# Side-chain edits in an antibody Fv against a Leptospira VOC family protein

The site on this Leptospira VOC family protein posed a mixed chemical problem. Its strands, loops and short helical stretch placed leucines and a tryptophan beside acidic side chains and polar backbone groups. A binder had to cover the greasy surfaces without leaving their polar neighbours buried and unpaired.

Target sequence: MPEQNVSRNKTLNLYSINLAGGENCSEPLHFYQSILGGKVLKESFGHAELELQSGLRIVFSKETEHCPVRGGTLTLHMSQNDPIDRILSHCQLLQDVPTQGYSLYEDHWGNWIWLYFAKN

Starting Fv: VH: EVQLVQSGPEVKKPGASIKVSCRASGYTFRVSNITWVRQAPGQGLEWMGWILANGAASNSAQKFQGRVTMTTDTSTSTAYMEVRSLRSDDTAVYYCARLLFIQPDDQNQDYWGQGTLVTVSS VL: DIVMTQSPLSLPVTLGQPASISCRSSRGVVERNGIRFLNWFQQRPGQSPRRLIHNVSILVSGVPDRFSGSGSRTDFTLKISRVEAEDVGVYYCMQKGRRRYTFGQGTKVEIK

The predicted pose of the binder on its target:
């Protein structure tokens, strides 16, 4: 379902953001659903859509020569109870900043995930 | 101080297997990658694979799929790489490394093990 | 997989003179968020490899500034402005793809 528009100050509504979908968009769709929740709106090799609880859509698109799709970047706010192994199941570490509580990972499809570990 | 310490050299016969260990200290092992690289005598570096230390994700070169198994033991901060069905052309020095591909300052350095010579001979 | 091709494979040099090593990839090296994942490694005789350069041209901390890197999507160059005795060894370009890495064949630098 599209996000309800509550803006009255002549601003645009954010309808969706895109992440790289790789060769089969079902793969990142299921990975991101497993860590962010939400419901599947569409699922195919070339296109997939995940609607988060907030109503925001994450759209996965297959990159082609004529329709390039760049990887996106997300920041996930981590707490001590979050299942880091599930989050990392399709990722590789690029940069570690442990003194500041940040780590940067790349998923299998070219998207970047910053893990930000909460401090009280 | 960060260290990667590998198991000692080994001599194996063709058809056997070898499991090389790589013990890490001085950084958070569980959430980092370990990369395996080998080098046959007189030859160049050959990437074998990488594994996230918690075991959740890995990739290996096509040439090694089916013969190489990478594992970890987070309780001892040790990575393992096993090559099965050894052939004479598997004779090489095997390295483990913690490689970071974004290094904004001197606090995000690579670390390499000392290498493990594996000799496969009849 | 991407093939990384180095030239020359053997490079005899005179102390104090410049050296230049070429690396070409069979496809564009991955670029993400302003980072192109092309690296240069040095392996001195009897030692483990060490990284000299990441992101095409950025020196790793502690690497002497006589080393420099440059290049574009598929063509990359490592230069040593004045070769010193400690620079003897084998130099490798290396690309990081999304899942897999590839080294070039190596360039052996020797003092002539």
């Amino acid at each position: 379902m599209p996000e309800q528009n509550v803006s009255r100050n002549k601003t645009l509504n954010l309808y969706s953001i895109n992440l790289a979908g790789g060769e089969n968009c079902s793969e990142p769709l299921h990975f991101y659903q497993s860590i962010l929740g939400g419901k599947v709106l569409k699922e195919s090799f070339g296109h997939a859509e995940l609607e988060l609880q907030s109503g925001l859509r994450i759209v996965f698109s297959k990159e082609t020569e004529h329709c390039p799709v760049r990887g996106g970047t997300l920041t996930l706010h981590m707490s001590q109870n979050d299942p880091i192994d599930r989050i990392l199941s399709h990722c590789q570490l690029l940069q570690d900043v442990p003194t500041q509580g940040y780590s940067l990972y790349e998923d299998h499809w070219g998207n970047w995930i910053w893990l930000y570990f909460a401090k009280n | 101080e960060v260290q990667l310490v590998q198991s000692g050299p080994e001599v194996k016969k063709p058809g056997a297997s070898i499991k090389v260990s790589c013990r890490a200290s001085g950084y958070t092992f569980r959430v980092s990658n370990i990369t395996w690289v080998r080098q046959a005598p007189g030859q160049g570096l050959e990437w074998m694979g990488w594994i996230l230390a918690n075991g959740a994700a890995s990739n290996s070169a096509q040439k090694f799929q089916g013969r190489v198994t990478m594992t970890t033991d987070t309780s001892t901060s040790t990575a393992y790489m096993e090559v099965r069905s050894l052939r004479s052309d598997d004779t090489a020095v095997y390295y483990c490394a913690r490689l970071l591909f974004i290094q904004p300052d001197d606090q995000n350095q690579d670390y390499w093990g000392q290498g493990t010579l594996v000799t496969v001979s009849s | 997989d991407i093939v990384m091709t180095q030239s020359p494979l053997s490079l005899p040099v005179t102390l104090g003179q410049p050296a230049s090593i070429s690396c070409r990839s069979s496809r564009g090296v991955v670029e993400r968020n302003g980072i192109r994942f092309l690296n240069w490694f040095q392996q001195r005789p009897g030692q483990s490899p060490r990284r000299l350069i990441h992101n095409v041209s950025i020196l790793v901390s502690g690497v002497p500034d006589r080393f420099s890197g440059s290049g574009s999507r598929t063509d990359f160059t490592l230069k040593i402005s004045r070769v010193e005795a400690e620079d003897v060894g084998v130099y490798y370009c290396m690309q990081k793809g999304r899942r897999r890495y590839t080294f070039g064949q190596g360039t052996k630098v020797e003092i002539k």

All structures and binding effects were computed from a model's assessment of the interface, and none was measured. Numbering is sequential along each chain. Binder residues are labelled heavy or light, and unlabelled residues belong to the target. The starting Fv served as the first lead.

## 1. Heavy 102, light 32 and 96

The edits were I to V at heavy position 102, R to K at light 32 and K to R at light 96. The original residues respectively paired with the L94 backbone, contacted G110 and W112, and salt-bridged E106. Against the target, this form was predicted to perform far worse than the current lead. No reliable pose emerged to explain why such conservative edits cost so much.

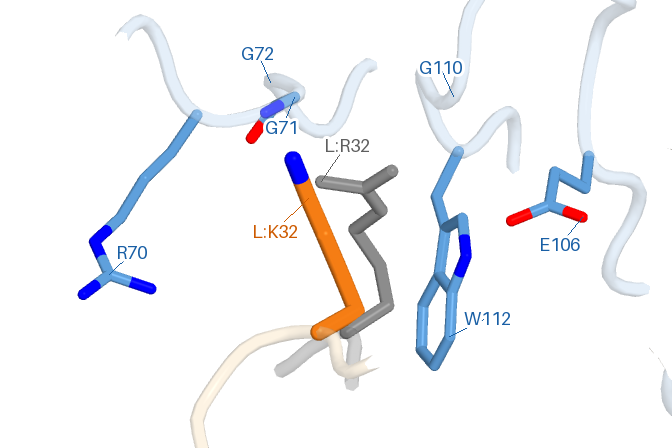
R to K at light position 32, overlaid on the earlier pose, with the old side chain gray, the new one orange and target residues including G110 and W112 blue. Throughout, dashed lines are the polar contacts of just the one model drawn; a bond that most other predictions lack is treated as absent in the text.

## 2. Heavy 50 and 52

W to H at heavy position 50 replaced a ring resting on Q92, and L to K at heavy 52 replaced a leucine grazing L88 and C91. With these installed, the Fv was expected to prove a far inferior binder. Its placement was uncertain, but a smaller ring or a poorly accommodated charge may have contributed.

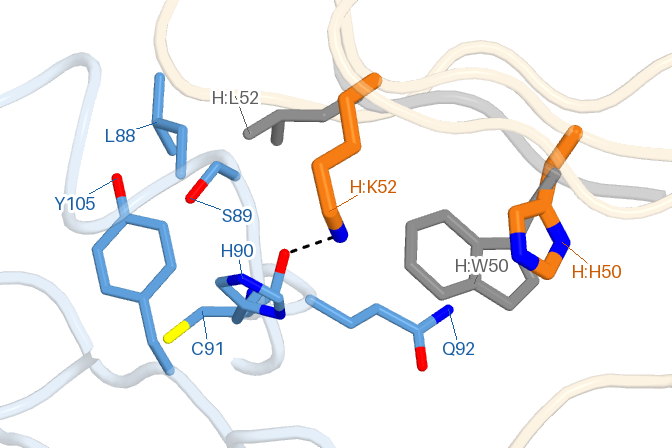
W to H at heavy position 50 and L to K at heavy 52, beside target residues L88 to Q92.

## 3. Heavy 56 and 102, light 32

The binder was altered by A to T at heavy position 56, I to Y at heavy 102 and R to L at light 32. The original contacts included S89, L94 and G110, respectively. Its predicted grip was thereby loosened. No dependable pose resulted, although crowding by the larger heavy-chain residues was plausible.

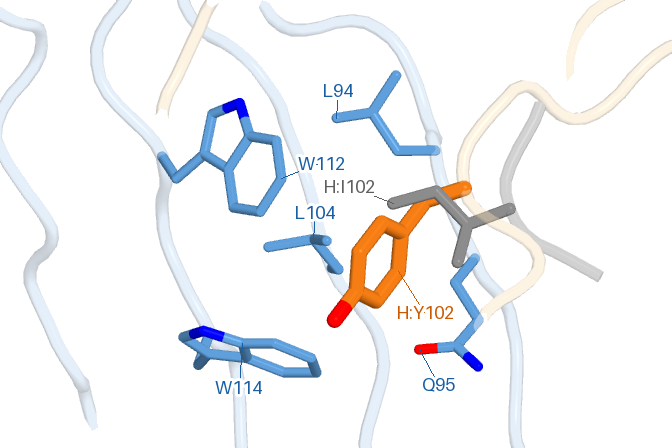
I to Y at heavy position 102, near target L94, L104 and W112.

## 4. Heavy 30 and 100, light 35

This variant combined R to S at heavy position 30, L to I at heavy 100 and I to L at light 35. The old residues respectively salt-bridged D85, lay against L93 and brushed W112. Its computed performance fell far below the current lead's. The complex was too uncertain to reveal a cause.

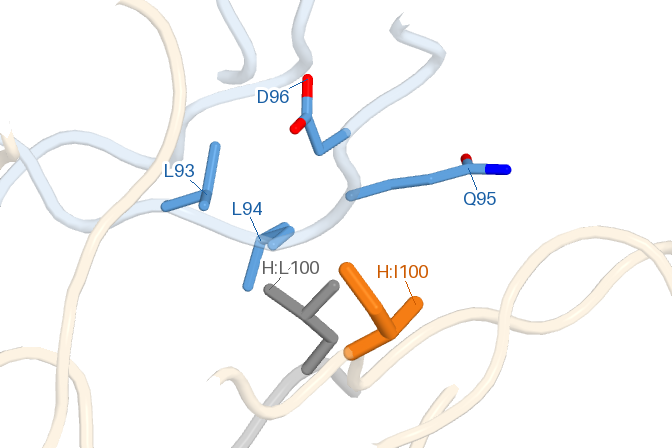
L to I at heavy position 100, beside target residues L93 to D96.

## 5. Heavy 100, light 101

L to M at heavy position 100 changed a contact with L93, and Y to N at light 101 replaced a hydrogen-bond partner of Q92. With both installed, the Fv was predicted to be a much poorer binder. No trustworthy geometry emerged, but asparagine may have been too short to reach Q92.

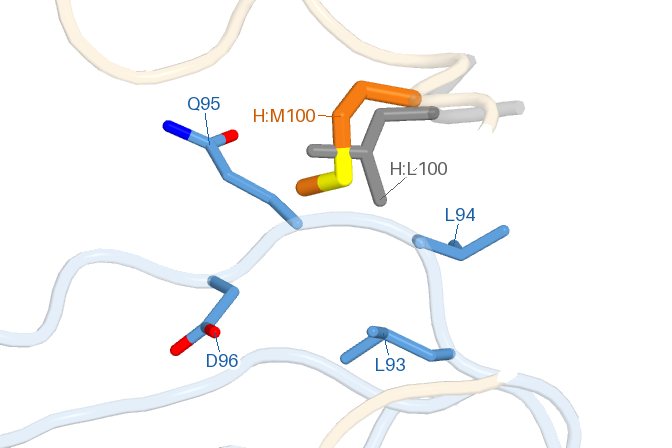
L to M at heavy position 100, beside target residues L93 to D96.

## 6. Heavy 33, light 33

The binder received N to R at heavy position 33 and N to D at light 33. The heavy asparagine had skimmed Q92 and L93, while the light one hydrogen-bonded T73 and leaned on W112. The modelled grip loosened greatly. Without a settled pose, the cost of burying new charges was only a possible explanation.

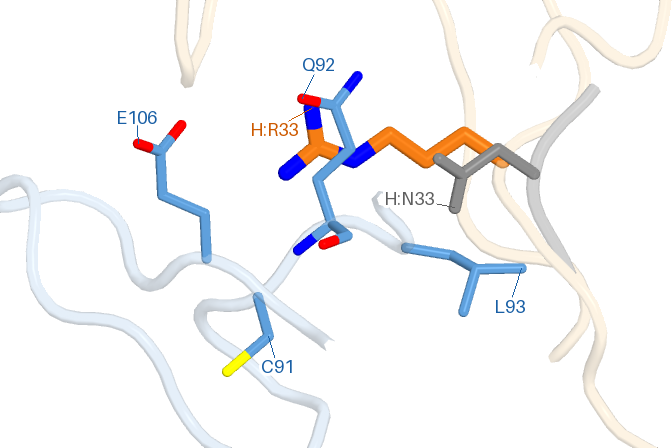
N to R at heavy position 33, overlaid on the earlier pose near target Q92 and L93.

## 7. Heavy 30 and 50

R to F at heavy position 30 removed the charge paired with D85, and W to R at heavy 50 removed the ring against Q92. This form was predicted to perform far worse than the current lead. It could not be placed reliably, and either loss might have mattered.

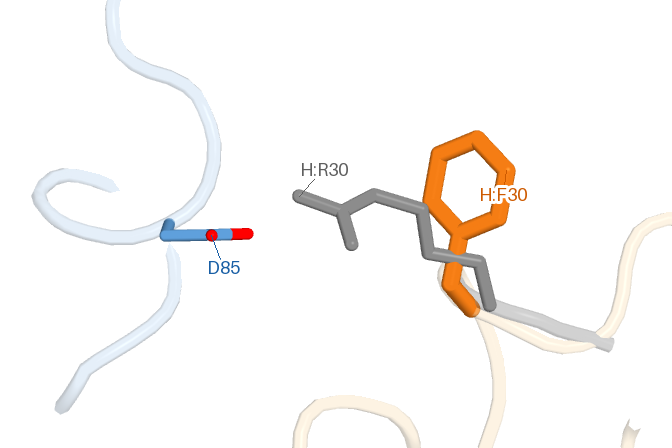
R to F at heavy position 30, overlaid on the earlier pose near target D85.

## 8. Heavy 100 and 104, light 33

The edits were L to S at heavy position 100, P to N at heavy 104 and N to V at light 33, whose original partners included L93, Q95 and T73, respectively. With these installed, a far inferior binder was expected. The pose was unresolved, though serine offers less packing surface and valine's side chain cannot hydrogen-bond.

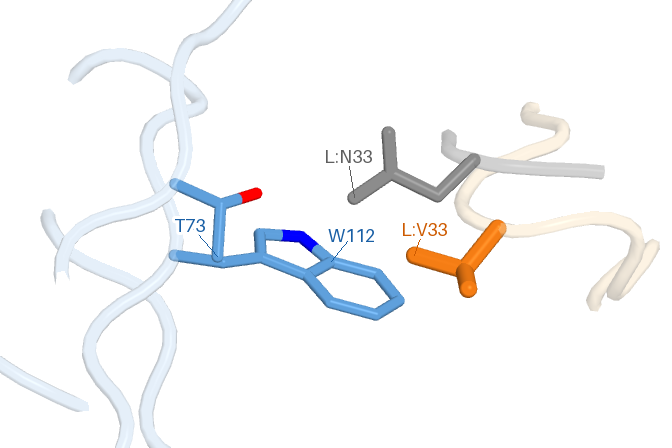
N to V at light position 33, near target T73 and W112.

## 9. Light 33, 98 and 99

The light chain was altered by N to Q at position 33, R to N at 98 and R to Y at 99. The old residues respectively bonded T73, salt-bridged E63 and grazed H108 and W109. The predicted grip weakened. No firm pose supported an explanation, but losing positive charge near an acidic surface may have hurt.

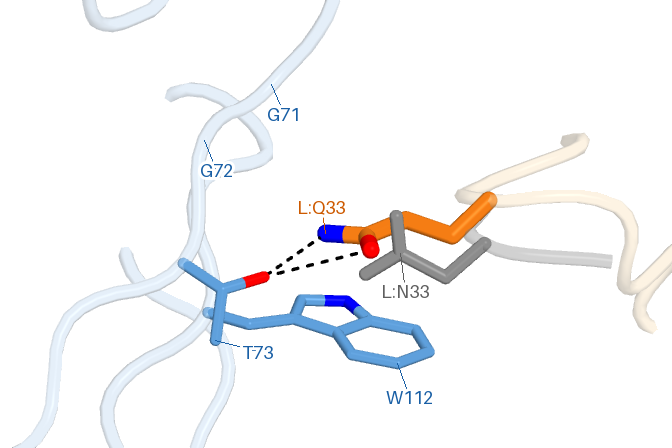
N to Q at light position 33, near target G71, G72, T73 and W112.

## 10. Heavy 31 and 33, light 101

This variant carried V to T at heavy position 31, N to K at heavy 33 and Y to F at light 101. The valine's backbone had bonded Y105, the asparagine had brushed Q92 and L93, and the tyrosine had bonded Q92. Computed performance was worse than the current lead's. Placement was doubtful, leaving the missing tyrosine hydroxyl as one candidate cause.

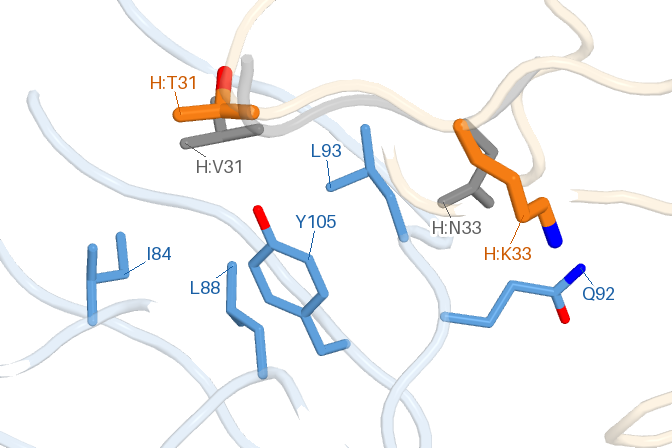
V to T at heavy position 31 and N to K at heavy 33, overlaid on the earlier pose near target Q92, L93 and Y105.

## 11. Heavy 52 and 100, light 32

The edits were L to N at heavy position 52, L to M at heavy 100 and R to K at light 32. The old residues respectively grazed L88 and C91, rested on L93, and engaged G110 and W112. With these installed, the Fv was predicted to be a superior binder and became the current lead.

Heavy N52 hydrogen-bonded the L88 and C91 backbones, and heavy M100 reached both L93 and Q95. Light K32 stayed against W112 while bonding T73 and the G71 and G72 backbones. Better pairing of backbone groups probably helped, although no edit was isolated.

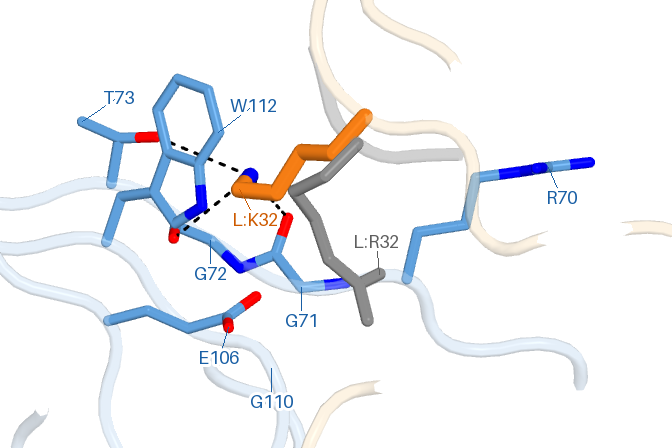
R to K at light position 32, near target G71, G72, T73 and W112.

## 12. Heavy 30, 56 and 102

The heavy chain was altered by R to S at position 30, A to Q at 56 and I to L at 102. The arginine had paired with D85, the alanine had met S89, and the isoleucine had engaged L94, Q95 and W112. The modelled grip was thereby loosened. The salt bridge vanished, heavy Q56 only skimmed D85 and S89, and heavy L102 kept just Q95. Losing the charge pair or the L94 backbone bond could explain the decline.

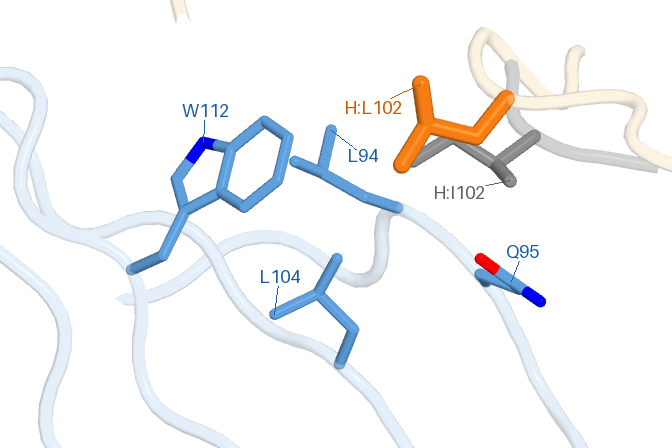
I to L at heavy position 102, near target L94, Q95 and W112.

## 13. Heavy 31, 56 and 107

The heavy edits were V to R at position 31, A to G at 56 and Q to E at 107. The valine had loosely contacted I84, L88, L93 and Y105, the alanine had rested on S89, and the glutamine had brushed D96, P98 and T99. This form was predicted to outperform the current lead and replaced it.

Heavy R31 salt-bridged D96, heavy G56 made a backbone-to-backbone bond with S89, and heavy E107 hydrogen-bonded T99. Together these apparently outweighed lost packing against Q95.

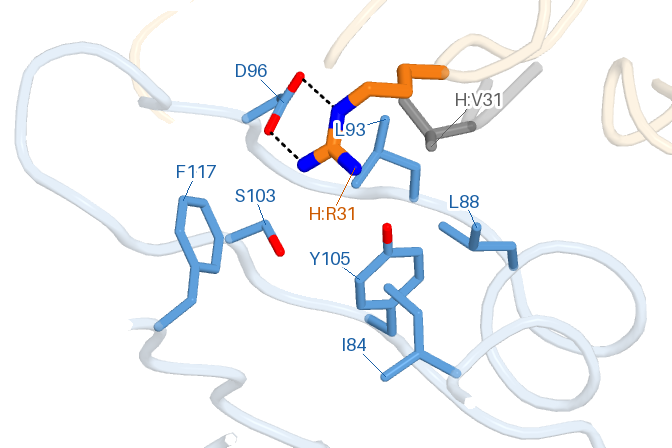
V to R at heavy position 31, near target L93, D96 and Y105.

## 14. Heavy 102, light 96

I to V at heavy position 102 trimmed the side chain against L94, Q95 and W112, and K to R at light 96 changed the partner of Q92 and E106. With both installed, the Fv was expected to prove a superior binder, and it became the current lead.

Heavy V102 kept the L94 backbone pairing, nestled against L94, L104 and W112, and bonded Q95 through its backbone. Light R96 retained both partners. A closer fit against the strands was a plausible reason, but the edits were not separated.

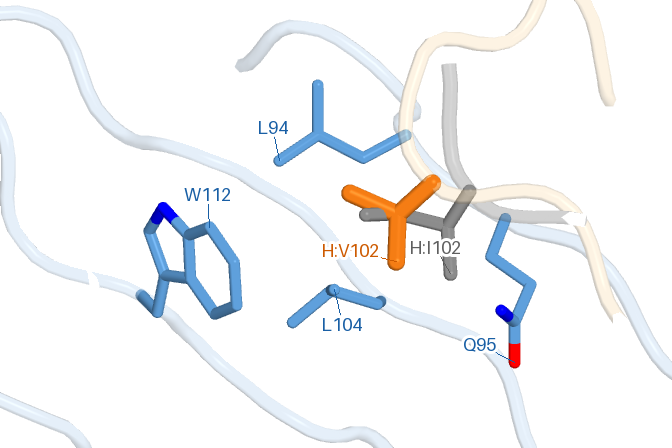
I to V at heavy position 102, near target L94, Q95, L104 and W112.

## 15. Heavy 32, light 29

The binder was altered by S to F at heavy position 32, which had grazed L93, and V to I at light 29, which had no lasting target contact. Its predicted grip loosened sharply. Heavy F32 pressed against L93 and light I29 remained uninvolved, while heavy R31, N33 and A57 lost packing. The added bulk may have displaced these residues.

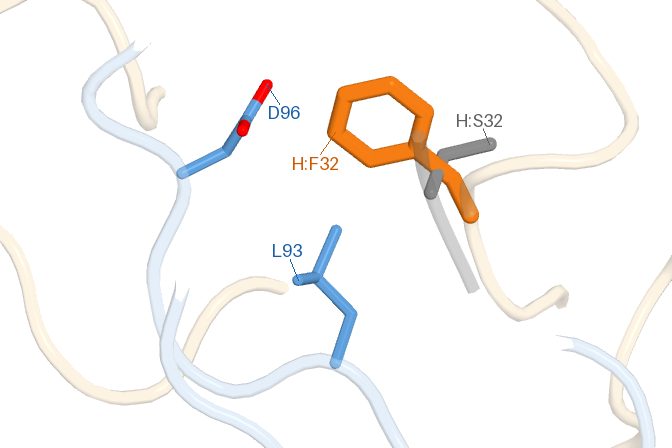
S to F at heavy position 32, near target L93 and D96.

## 16. Heavy 33 and 109

N to T at heavy position 33 and Q to K at heavy 109 replaced residues bonded to the L93 and D96 backbones, respectively. This form was predicted to perform on a par with the current lead and was not carried forward. Heavy T33 kept its bond, whereas heavy K109 disengaged. A new bond from heavy N52 to the L93 backbone may have compensated.

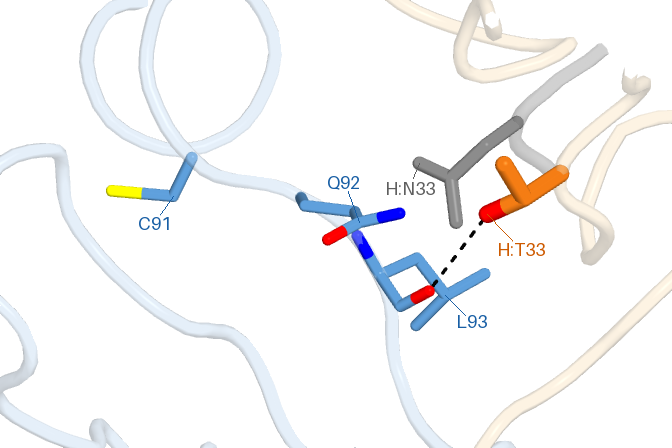
N to T at heavy position 33, near target C91, Q92 and L93.

## What the predictions favored

Variant 14, which included the edits of variants 11 and 13, was best overall and was predicted to bind far better than the starting Fv.

Final Fv: VH: EVQLVQSGPEVKKPGASIKVSCRASGYTFRRSNITWVRQAPGQGLEWMGWINANGGASNSAQKFQGRVTMTTDTSTSTAYMEVRSLRSDDTAVYYCARLMFVQPDDENQDYWGQGTLVTVSS VL: DIVMTQSPLSLPVTLGQPASISCRSSRGVVEKNGIRFLNWFQQRPGQSPRRLIHNVSILVSGVPDRFSGSGSRTDFTLKISRVEAEDVGVYYCMQRGRRRYTFGQGTKVEIK

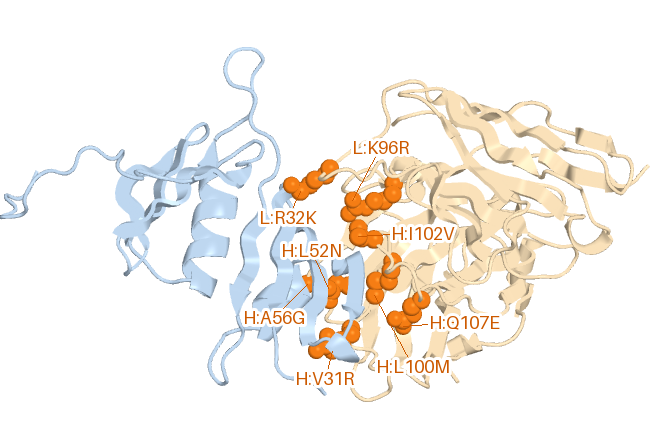
The final complex, with the target pale blue, the binder pale orange and the changed side chains as orange spheres.

Context mattered: all three edits of variant 1 appeared in the final design, so a poor combination did not rule out its members.

The predictions favored hydrogen bonds to the target backbone from L88 to D96, supplied by compact polar side chains at heavy 33 and 52, glycine at heavy 56, and the main chain of heavy 57, 101 and 102. Hydrophobic cover came from methionine at heavy 100 and a small beta-branched residue at heavy 102, with heavy W50 against Q92. Arginines at heavy 31 and light 96 matched D96 and E106. Light K32 and N33 combined hydrogen bonds with packing against W112, and light Y101 bonded Q92.

Although the evidence came from combined edits, the predictions argued against bulk at heavy 32 or 56, leucine or tyrosine at heavy 102, long cationic side chains at heavy 33 or 52, and replacement of heavy R30, heavy W50, light N33 or light Y101.